The starting design is a helical minibinder of 66 residues, modelled against the nucleotide triphosphate diphosphatase NUDT15 from Pseudomonas aeruginosa. Every structure and every effect on binding described here is inferred by computation, and none has been observed in an experiment.

Target sequence: MSNAVGVGVAVIICREGRVLVGRRKGSHGEGAWAVPGGRLEFGETVEECARREVLEETGLRLGEITQCKLATNDIFASEGKHFVTLWALAKLEDDQAPTTLEPHKCHGWEWHHWDSIPQPHFLPLANLKRQHPPIPEGL

Starting binder sequence: MRERLSRRVATLSRILQEYAARYPGNLDRFFEEVAKDPEFERVLDSVDEEEKRQYRRIAVEIAAAQ

Folding the sequences together gives this model.
Amino acid sequence: MSNAVGVGVAVIICREGRVLVGRRKGSHGEGAWAVPGGRLEFGETVEECARREVLEETGLRLGEITQCKLATNDIFASEGKHFVTLWALAKLEDDQAPTTLEPHKCHGWEWHHWDSIPQPHFLPLANLKRQHPPIPEGL
Amino acid sequence: MRERLSRRVATLSRILQEYAARYPGNLDRFFEEVAKDPEFERVLDSVDEEEKRQYRRIAVEIAAAQ
């Protein structure tokens, strides 16, 4: 089995003071609330990964994406996984609605205020909040 | 000419339409029940990038019609 460290991209999508989160299903962090995201692929920029993963998971088409100067070191000891997660921020300035495009991987998408995202938080999200207590710029 | 769906996307579309007919006007129940369908999960996990694009268009349209 590989003990490789992966690189993930997590996307904070905000609209009207709220961020998009969903409860995870069928993988590490089962039952925890997370933003959309996924593994960075070879040759892919962070922006490309963010657009791809959000489109695949929610159907949302994002405008401008800002790669935050934020990373979390996310060690899932009990699941034998380790990711460094790069964080991106996007504002959704239209009336697009997310679609639960991968319903076997996510229980659905909800808009929540940053300070009231339901518990438990997916480890990368929990680590981000601990390491960078001020809400990311643009929220 | 006419757009052709791959066999896998056609299968996904059929399943979505069946659940949409079974749970009309109930988007939450629609997604909950689709998530339990093992054929849907197996086929969706096997699609390539072009098939994913076709699937997304169809899934968004069906969900919006609920």
């Amino acid at each position: 089995m590989s003990n490789a460290v992966g690189v993930g991209v997590a996307v904070i999508i905000c609209r009207e003071g709220r961020v998009l989160v969903g409860r995870r299903k069928g993988s590490h962090g089962e039952g925890a609330w997370a933003v959309p995201g996924g593994r960075l692929e070879f040759g892919e920029t962070v922006e490309e990964c963010a657009r791809r993963e959000v489109l695949e998971e929610t159907g949302l088409r994002l405008g401008e994406i800002t790669q935050c100067k934020l990373a979390t070191n996310d060690i899932f000891a009990s699941e034998g996984k380790h990711f460094v997660t790069l964080w991106a921020l996007a504002k959704l300035e239209d009336d697009q609605a997310p679609t639960t495009l991968e319903p076997h991987k996510c229980h659905g998408w909800e808009w929540h205020h940053w300070d009231s995202i339901p518990q438990p938080h997916f480890l990368p999200l929990a680590n981000l909040k601990r390491q960078h207590p001020p809400i990311p710029e643009g929220l | 000419m006419r757009e052709r769906l791959s066999r896998r996307v056609a299968t996904l579309s059929r399943i979505l339409q069946e659940y949409a007919a079974r749970y009309p006007g109930n988007l939450d129940r629609f997604f909950e029940e689709v998530a339990k369908d093992p054929e849907f999960e197996r086929v969706l996990d096997s699609v390539d990038e072009e098939e994913k694009r076709q699937y997304r268009r169809i899934a968004v349209e069906i969900a919006a019609a609920q």

The binder sits mainly against the target's T100–H104 loop. From its second helix, F31 rests on target T100 and A35 on target P103. From its third, F40 meets target P103, while E41, L44 and D45 gather around target H104. From its fourth, Y55 and R56 lie on target L101, and K52 pairs with E56 on a nearby target helix. Each mutant is compared with the incumbent, the best design so far, and all replacements are in the binder.

The first mutant is A35T, in helix 2, where the alanine packs against target P103. It ranks lower, and no reliable pose emerges. Threonine branches close to the backbone, so it may be too bulky for a spot where a methyl group meets the proline ring.

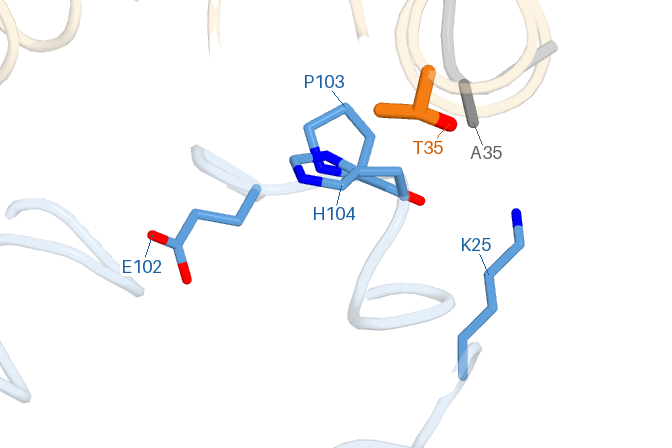
A35T laid onto the incumbent's pose near target K25, E102, P103 and H104, with the old side chain gray, the new one orange and target residues blue. Throughout, dashed lines are the polar contacts of just the one model drawn; the text goes by what most predictions agree on, which may be fewer bonds.

P38E replaces a helix 3 proline that has no lasting contact with the target. This mutant ranks lower, and its placement is uncertain. The contacts offer no explanation, though the rigid proline may help set the start of its helix.

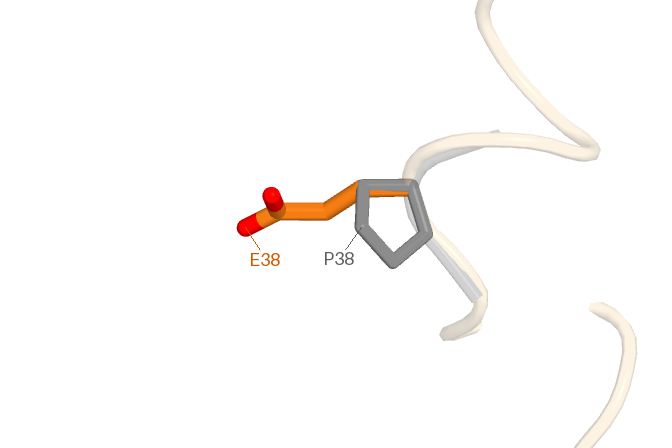
P38E laid onto the incumbent's pose, with no target residue near enough to draw.

In helix 4, K52M replaces the lysine that forms a salt bridge with target E56. The result is a lower rank and no dependable pose. Methionine has similar reach but no charge, which suggests that this position benefits from a side chain able to pair with a charged partner.

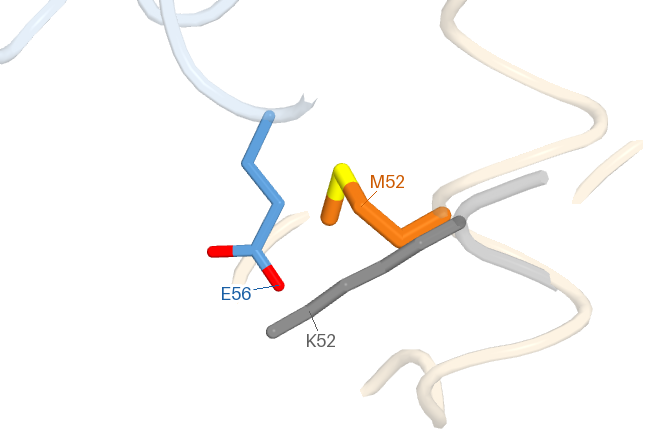
K52M beside target E56, overlaid on the incumbent's pose.

F40Y, L44R and A59V come together. In helix 3, F40 packs on target P103 and L44 on target H104, while A59 in helix 4 just grazes target L101. The combination ranks lower and cannot be placed with confidence. It adds polarity at two nonpolar contacts and bulk at the other site, and any of these could be responsible.

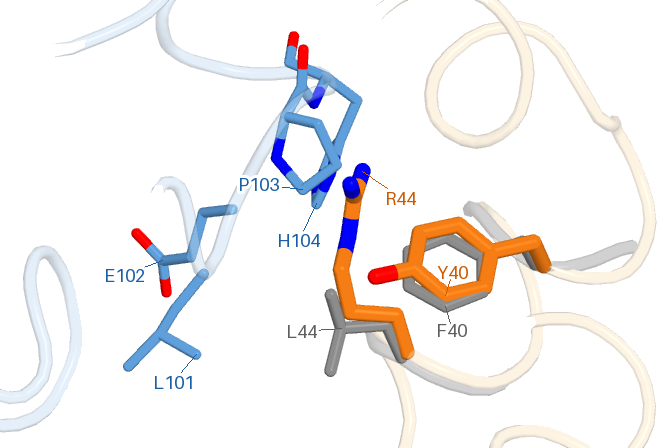
L44R and F40Y laid onto the incumbent's pose near target L101, E102, P103 and H104.

A59L acts alone on the alanine at the edge of target L101. It ranks below the incumbent, without a settled pose. Leucine could in principle extend a hydrophobic contact, but this result and the valine-bearing mutant are both consistent with little spare room here.

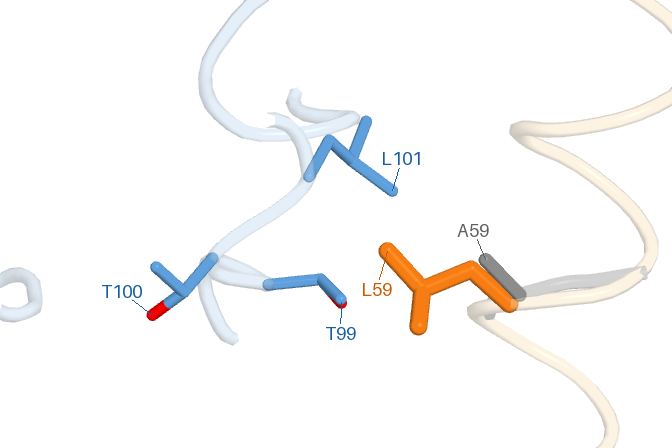
A59L overlaid on the incumbent's pose beside target T99, T100 and L101.

The next mutant combines A35F, F40I and E41Y. Binder A35 and F40 both lie against target P103, and E41 against target H104. It ranks lower, with no trustworthy arrangement of the two chains. A ring at position 35 might crowd the loop, but its effect cannot be separated from those of the other replacements.

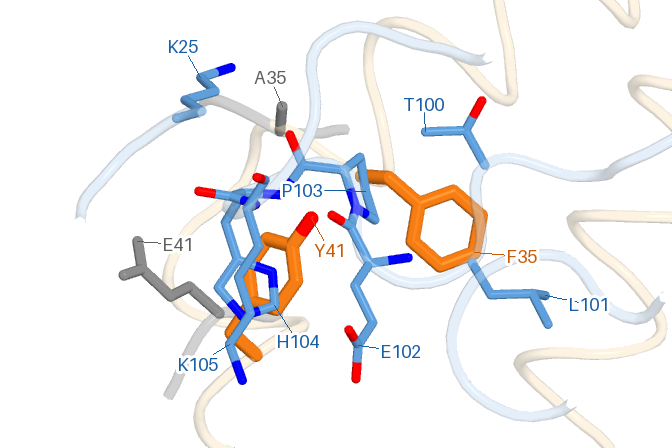
A35F and E41Y laid onto the incumbent's pose near target K25 and T100–K105.

F31L replaces the helix 2 ring that rests on target T100. The rank is lower and the pose unresolved. Leucine remains hydrophobic, but its shorter, forked shape may not reach across the same surface.

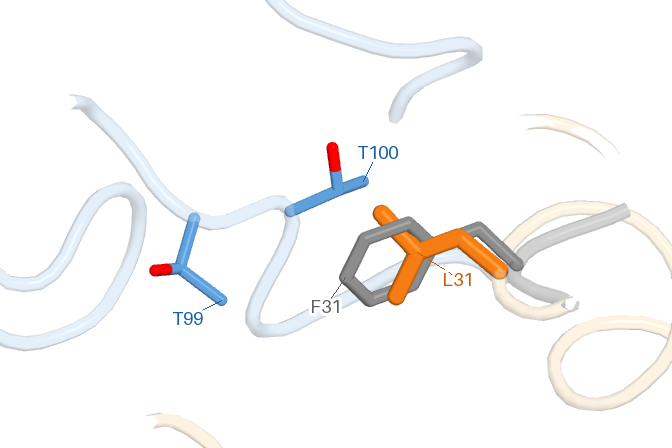
F31L beside target T99 and T100, overlaid on the incumbent's pose.

Y55F removes the hydroxyl from a helix 4 tyrosine that packs on target L101 and hydrogen bonds to its backbone. This mutant ranks lower and finds no convincing pose. Since the ring is retained, the likely loss is the hydrogen bond, which would help fix the binder at a particular point along the loop.

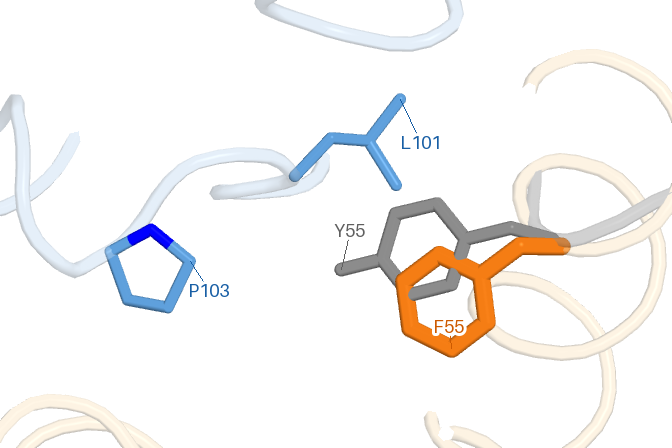
Y55F laid onto the incumbent's pose near target L101 and P103.

A35R, F40L and Y55L together change two residues that touch target P103 and the tyrosine bonded to the backbone of target L101. They rank lower, again with uncertain placement. Enlarging position 35 and removing the hydroxyl at 55 have each been unfavorable alone, so either might contribute, and the effect of F40L is unknown.

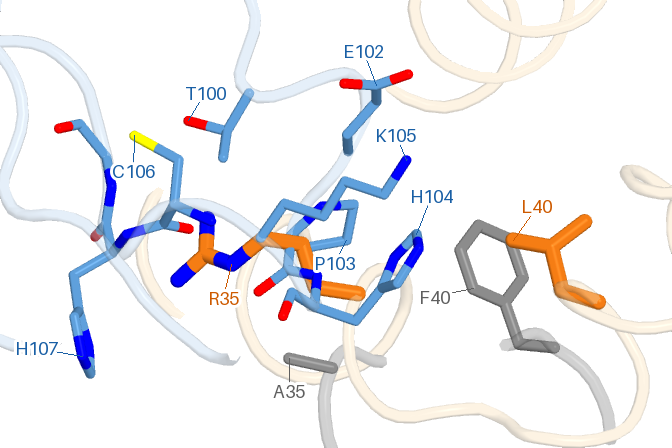
A35R and F40L overlaid on the incumbent's pose near target T100 and E102–G108.

V34A trims a helix 2 valine that only brushes target P103. It ranks lower and yields no reliable pose. So faint a contact hardly explains this, and the valine may matter more for packing within the binder.

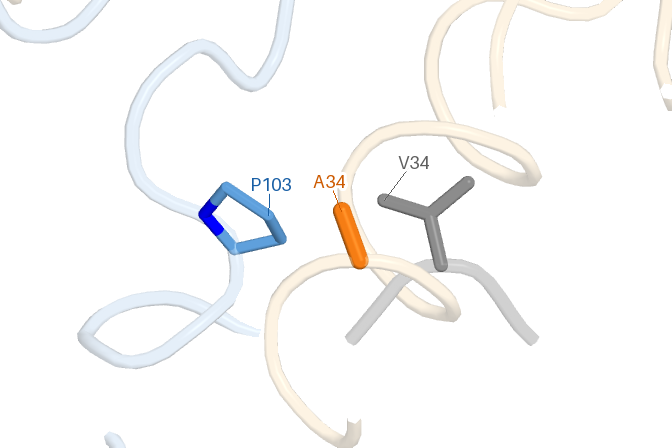
V34A beside target P103.

V47L lengthens a residue in the loop between binder helices 3 and 4, where the valine has no regular contact with the target. The mutant ranks higher and becomes the incumbent. Leucine makes no lasting target contact either, so any benefit is presumably indirect, perhaps through how the two helices sit together.

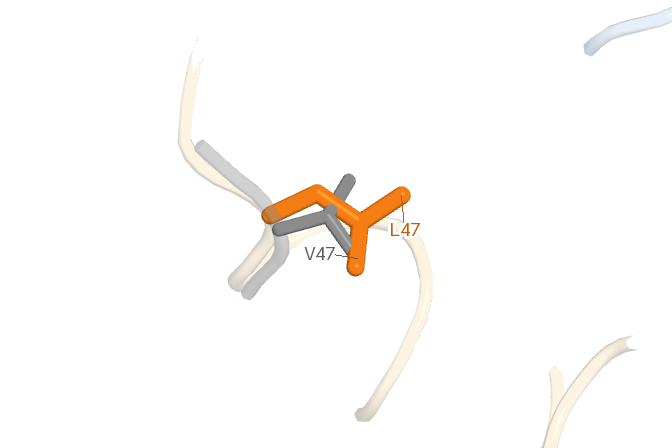
V47L, with no target residue within drawing distance.

On this background come L27K and F31M in helix 2, and K52E in helix 4. In the incumbent, L27 has no persistent target contact, F31 packs on target T100 and P103, and K52 now only skims target E56. This mutant ranks far higher, and all three replacements are carried forward.

The binder shifts on the target. K27 lightly touches target T99, and M31 packs on target T99 and L101. E52 lies against target H104, hydrogen bonds to it and forms a salt bridge with target K105, although it is also near the like charge of target E102. Elsewhere, binder D28 gains a hydrogen bond to target T99, L44 reaches target P103, and R56 approaches the like charge of target R52. Binder F40 leaves target P103, E41 leaves target H104, and D45 loses its hydrogen bond to that histidine. A flexible methionine and an acid facing the histidine and lysine plausibly suit the new position, but no replacement can be credited separately.

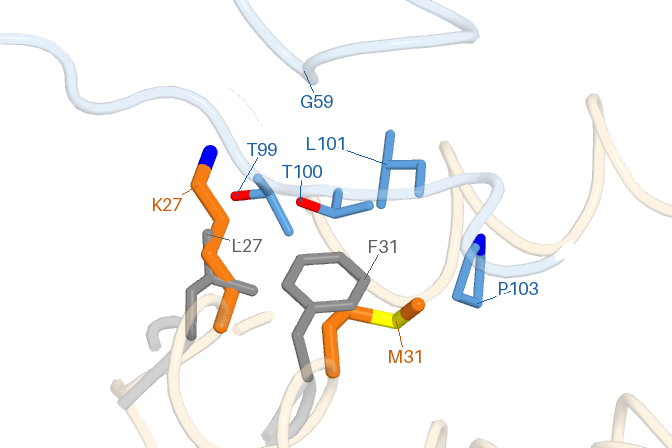
F31M and L27K near target G59, T99, T100, L101 and P103, with the old binder laid onto the new pose.

A63F puts a ring near the end of helix 4, where alanine makes only glancing contact with target L101. It ranks lower. The phenylalanine does pack on target G59, T99 and L101, so the added contact does not account for the result. Accommodating that bulk may cost more than it returns.

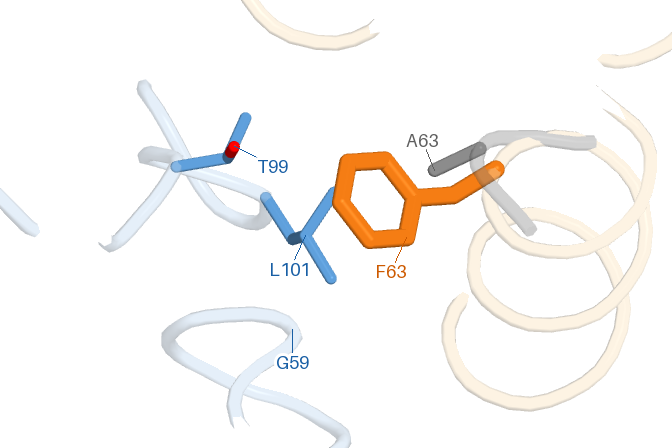
A63F among target G59, T99 and L101.

D45E lengthens a helix 3 acid that now scarcely touches target H104. Its rank is far lower. E45 holds no steady contact, and binder E52 stops packing on target H104, although M31 gains contact with target P103. The charge is unchanged, so the extra length may be unsettling the arrangement around the histidine.

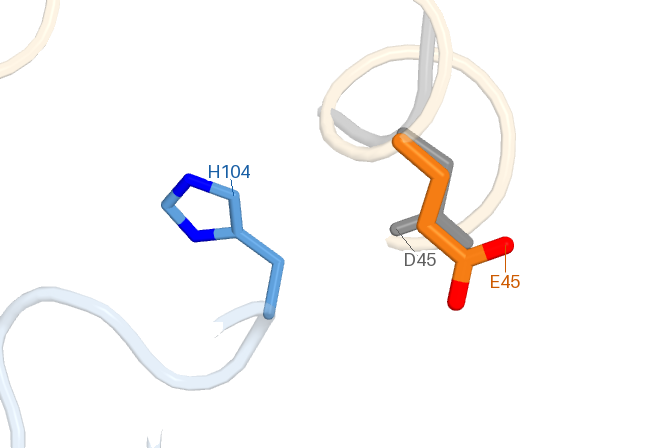
D45E near target H104.

D28Q replaces the helix 2 aspartate that hydrogen bonds to target T99. It ranks higher and takes over as the incumbent. Glutamine keeps that bond, packs on target A97 and hydrogen bonds to the backbone of A97 as well. The probable advantage is its longer reach and its amide, which can donate a hydrogen bond as well as accept one.

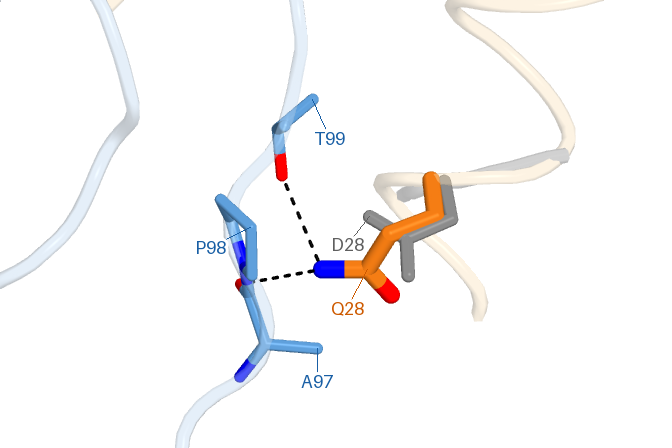
D28Q beside target A97, P98 and T99.

K27R, V60R and A64F are tried together. Binder K27 grazes target T99, while in helix 4, V60 packs on target L55 and E56 and A64 brushes target R61. The trio ranks far lower. R27 packs on target T99 and hydrogen bonds to it, F64 meets target G59, and binder Y55 gains contact with target H104. R60 keeps target L55 but loses target E56. A long, charged residue may fit poorly where the compact valine sat, though this mutant cannot single it out.

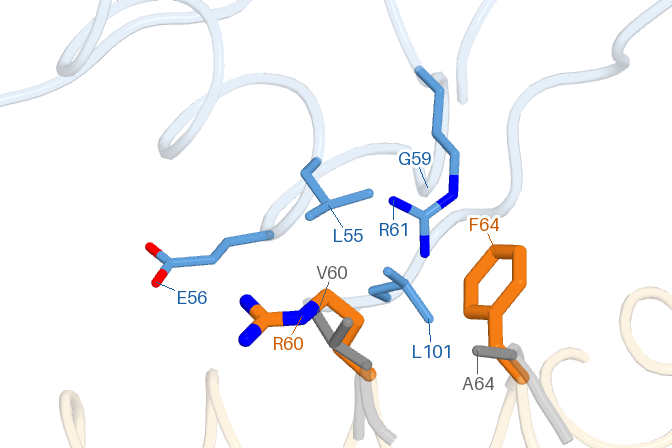
V60R and A64F near target L55, E56, G59, R61 and L101.

Another mutant combines Q28M, R56E and A63L. Binder Q28 hydrogen bonds to target A97 and T99, and A63 is at the fringe of target L101. Binder R56, in helix 4, by now forms salt bridges with target E53, E56, E57 and E102 and packs on target E56 and E102, with the like charges of target R52 and K105 nearby. This combination ranks far lower, and no credible pose remains. Placing an acid among those glutamates should be repulsive, but methionine also gives up the hydrogen bonds at position 28 and leucine adds bulk at 63, so the cause is not isolated.

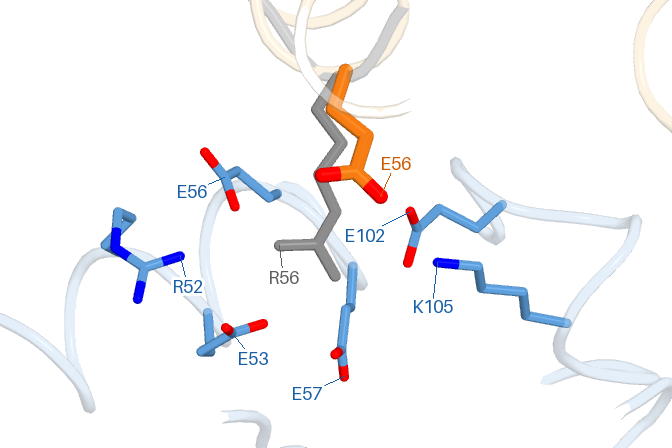
R56E laid onto the incumbent's pose among target R52, E53, E56, E57, E102 and K105.

M31L replaces the helix 2 methionine, which in the incumbent spans target T99, L101 and P103. It ranks far lower. Leucine retains only target L101. Binder Q28 trades its hydrogen bonds to target A97 and T99 for one to the backbone of target T100, and L44 loses target P103. As with F31L, leucine seems to lack the reach or shape for this site, and here the disturbance spreads to other contacts.

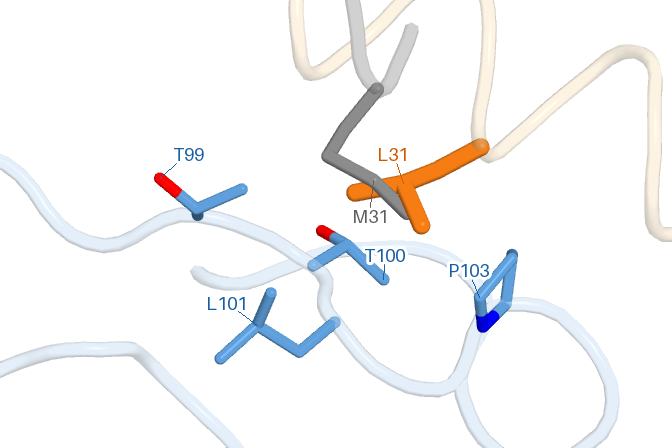
M31L beside target T99, T100, L101 and P103.

M1L changes the binder's first residue, which has no sustained contact with the target. It ranks about level with the incumbent and is not kept. Leucine also stays clear of the target, as fits a terminus outside the interface.

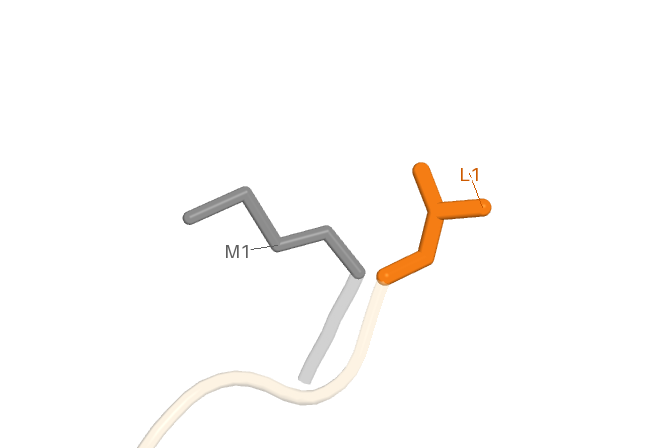
M1L, with no target residue close enough to show.

The best design overall carries L27K, D28Q, F31M, V47L and K52E. It ranks far higher than the starting design, and its interface is predicted with confidence.

Final binder sequence: MRERLSRRVATLSRILQEYAARYPGNKQRFMEEVAKDPEFERVLDSLDEEEERQYRRIAVEIAAAQ

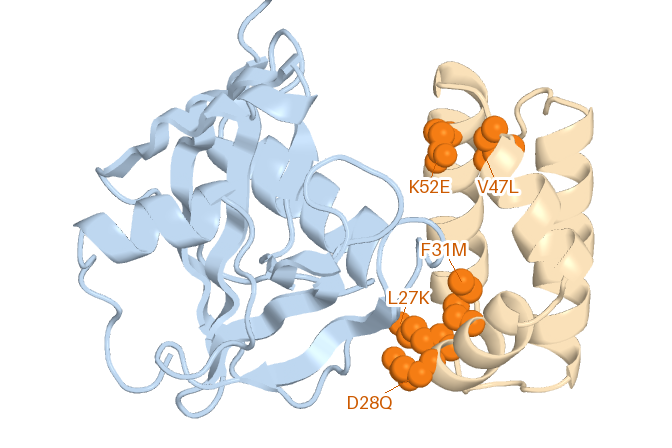
The whole final complex, with the target pale blue, the binder pale orange and the side chains that differ from the start as orange spheres.

For this target, the predictions favor a binder that follows the A97–K105 loop while also touching the helix that carries target E53–E57. Along the loop, they favor a glutamine at binder position 28 to bond with target A97 and T99, and a long, flexible methionine at 31 to cover target T99, L101 and P103. A small alanine at 35 and a nonpolar leucine at 44 complete the packing on target P103, with the leucine also meeting target H104. Position 55 is best served by tyrosine, whose hydroxyl can reach the backbone of target L101.

The favored charges follow the local surface, with glutamate at binder position 52 facing target H104 and K105, and arginine at 56 facing target E53, E56, E57 and E102. A compact valine at 60 sits on target L55 and E56. Support for these three rests on the modelled contacts and on combined replacements. Away from the interface, leucine is preferred to valine at 47, and P38 is worth keeping.

The predictions argue against leucine at binder position 31, a smaller residue at 34, a longer acid at 45, loss of the hydroxyl at 55, and extra bulk at 35, 59 or 63, even where a larger side chain makes new contacts.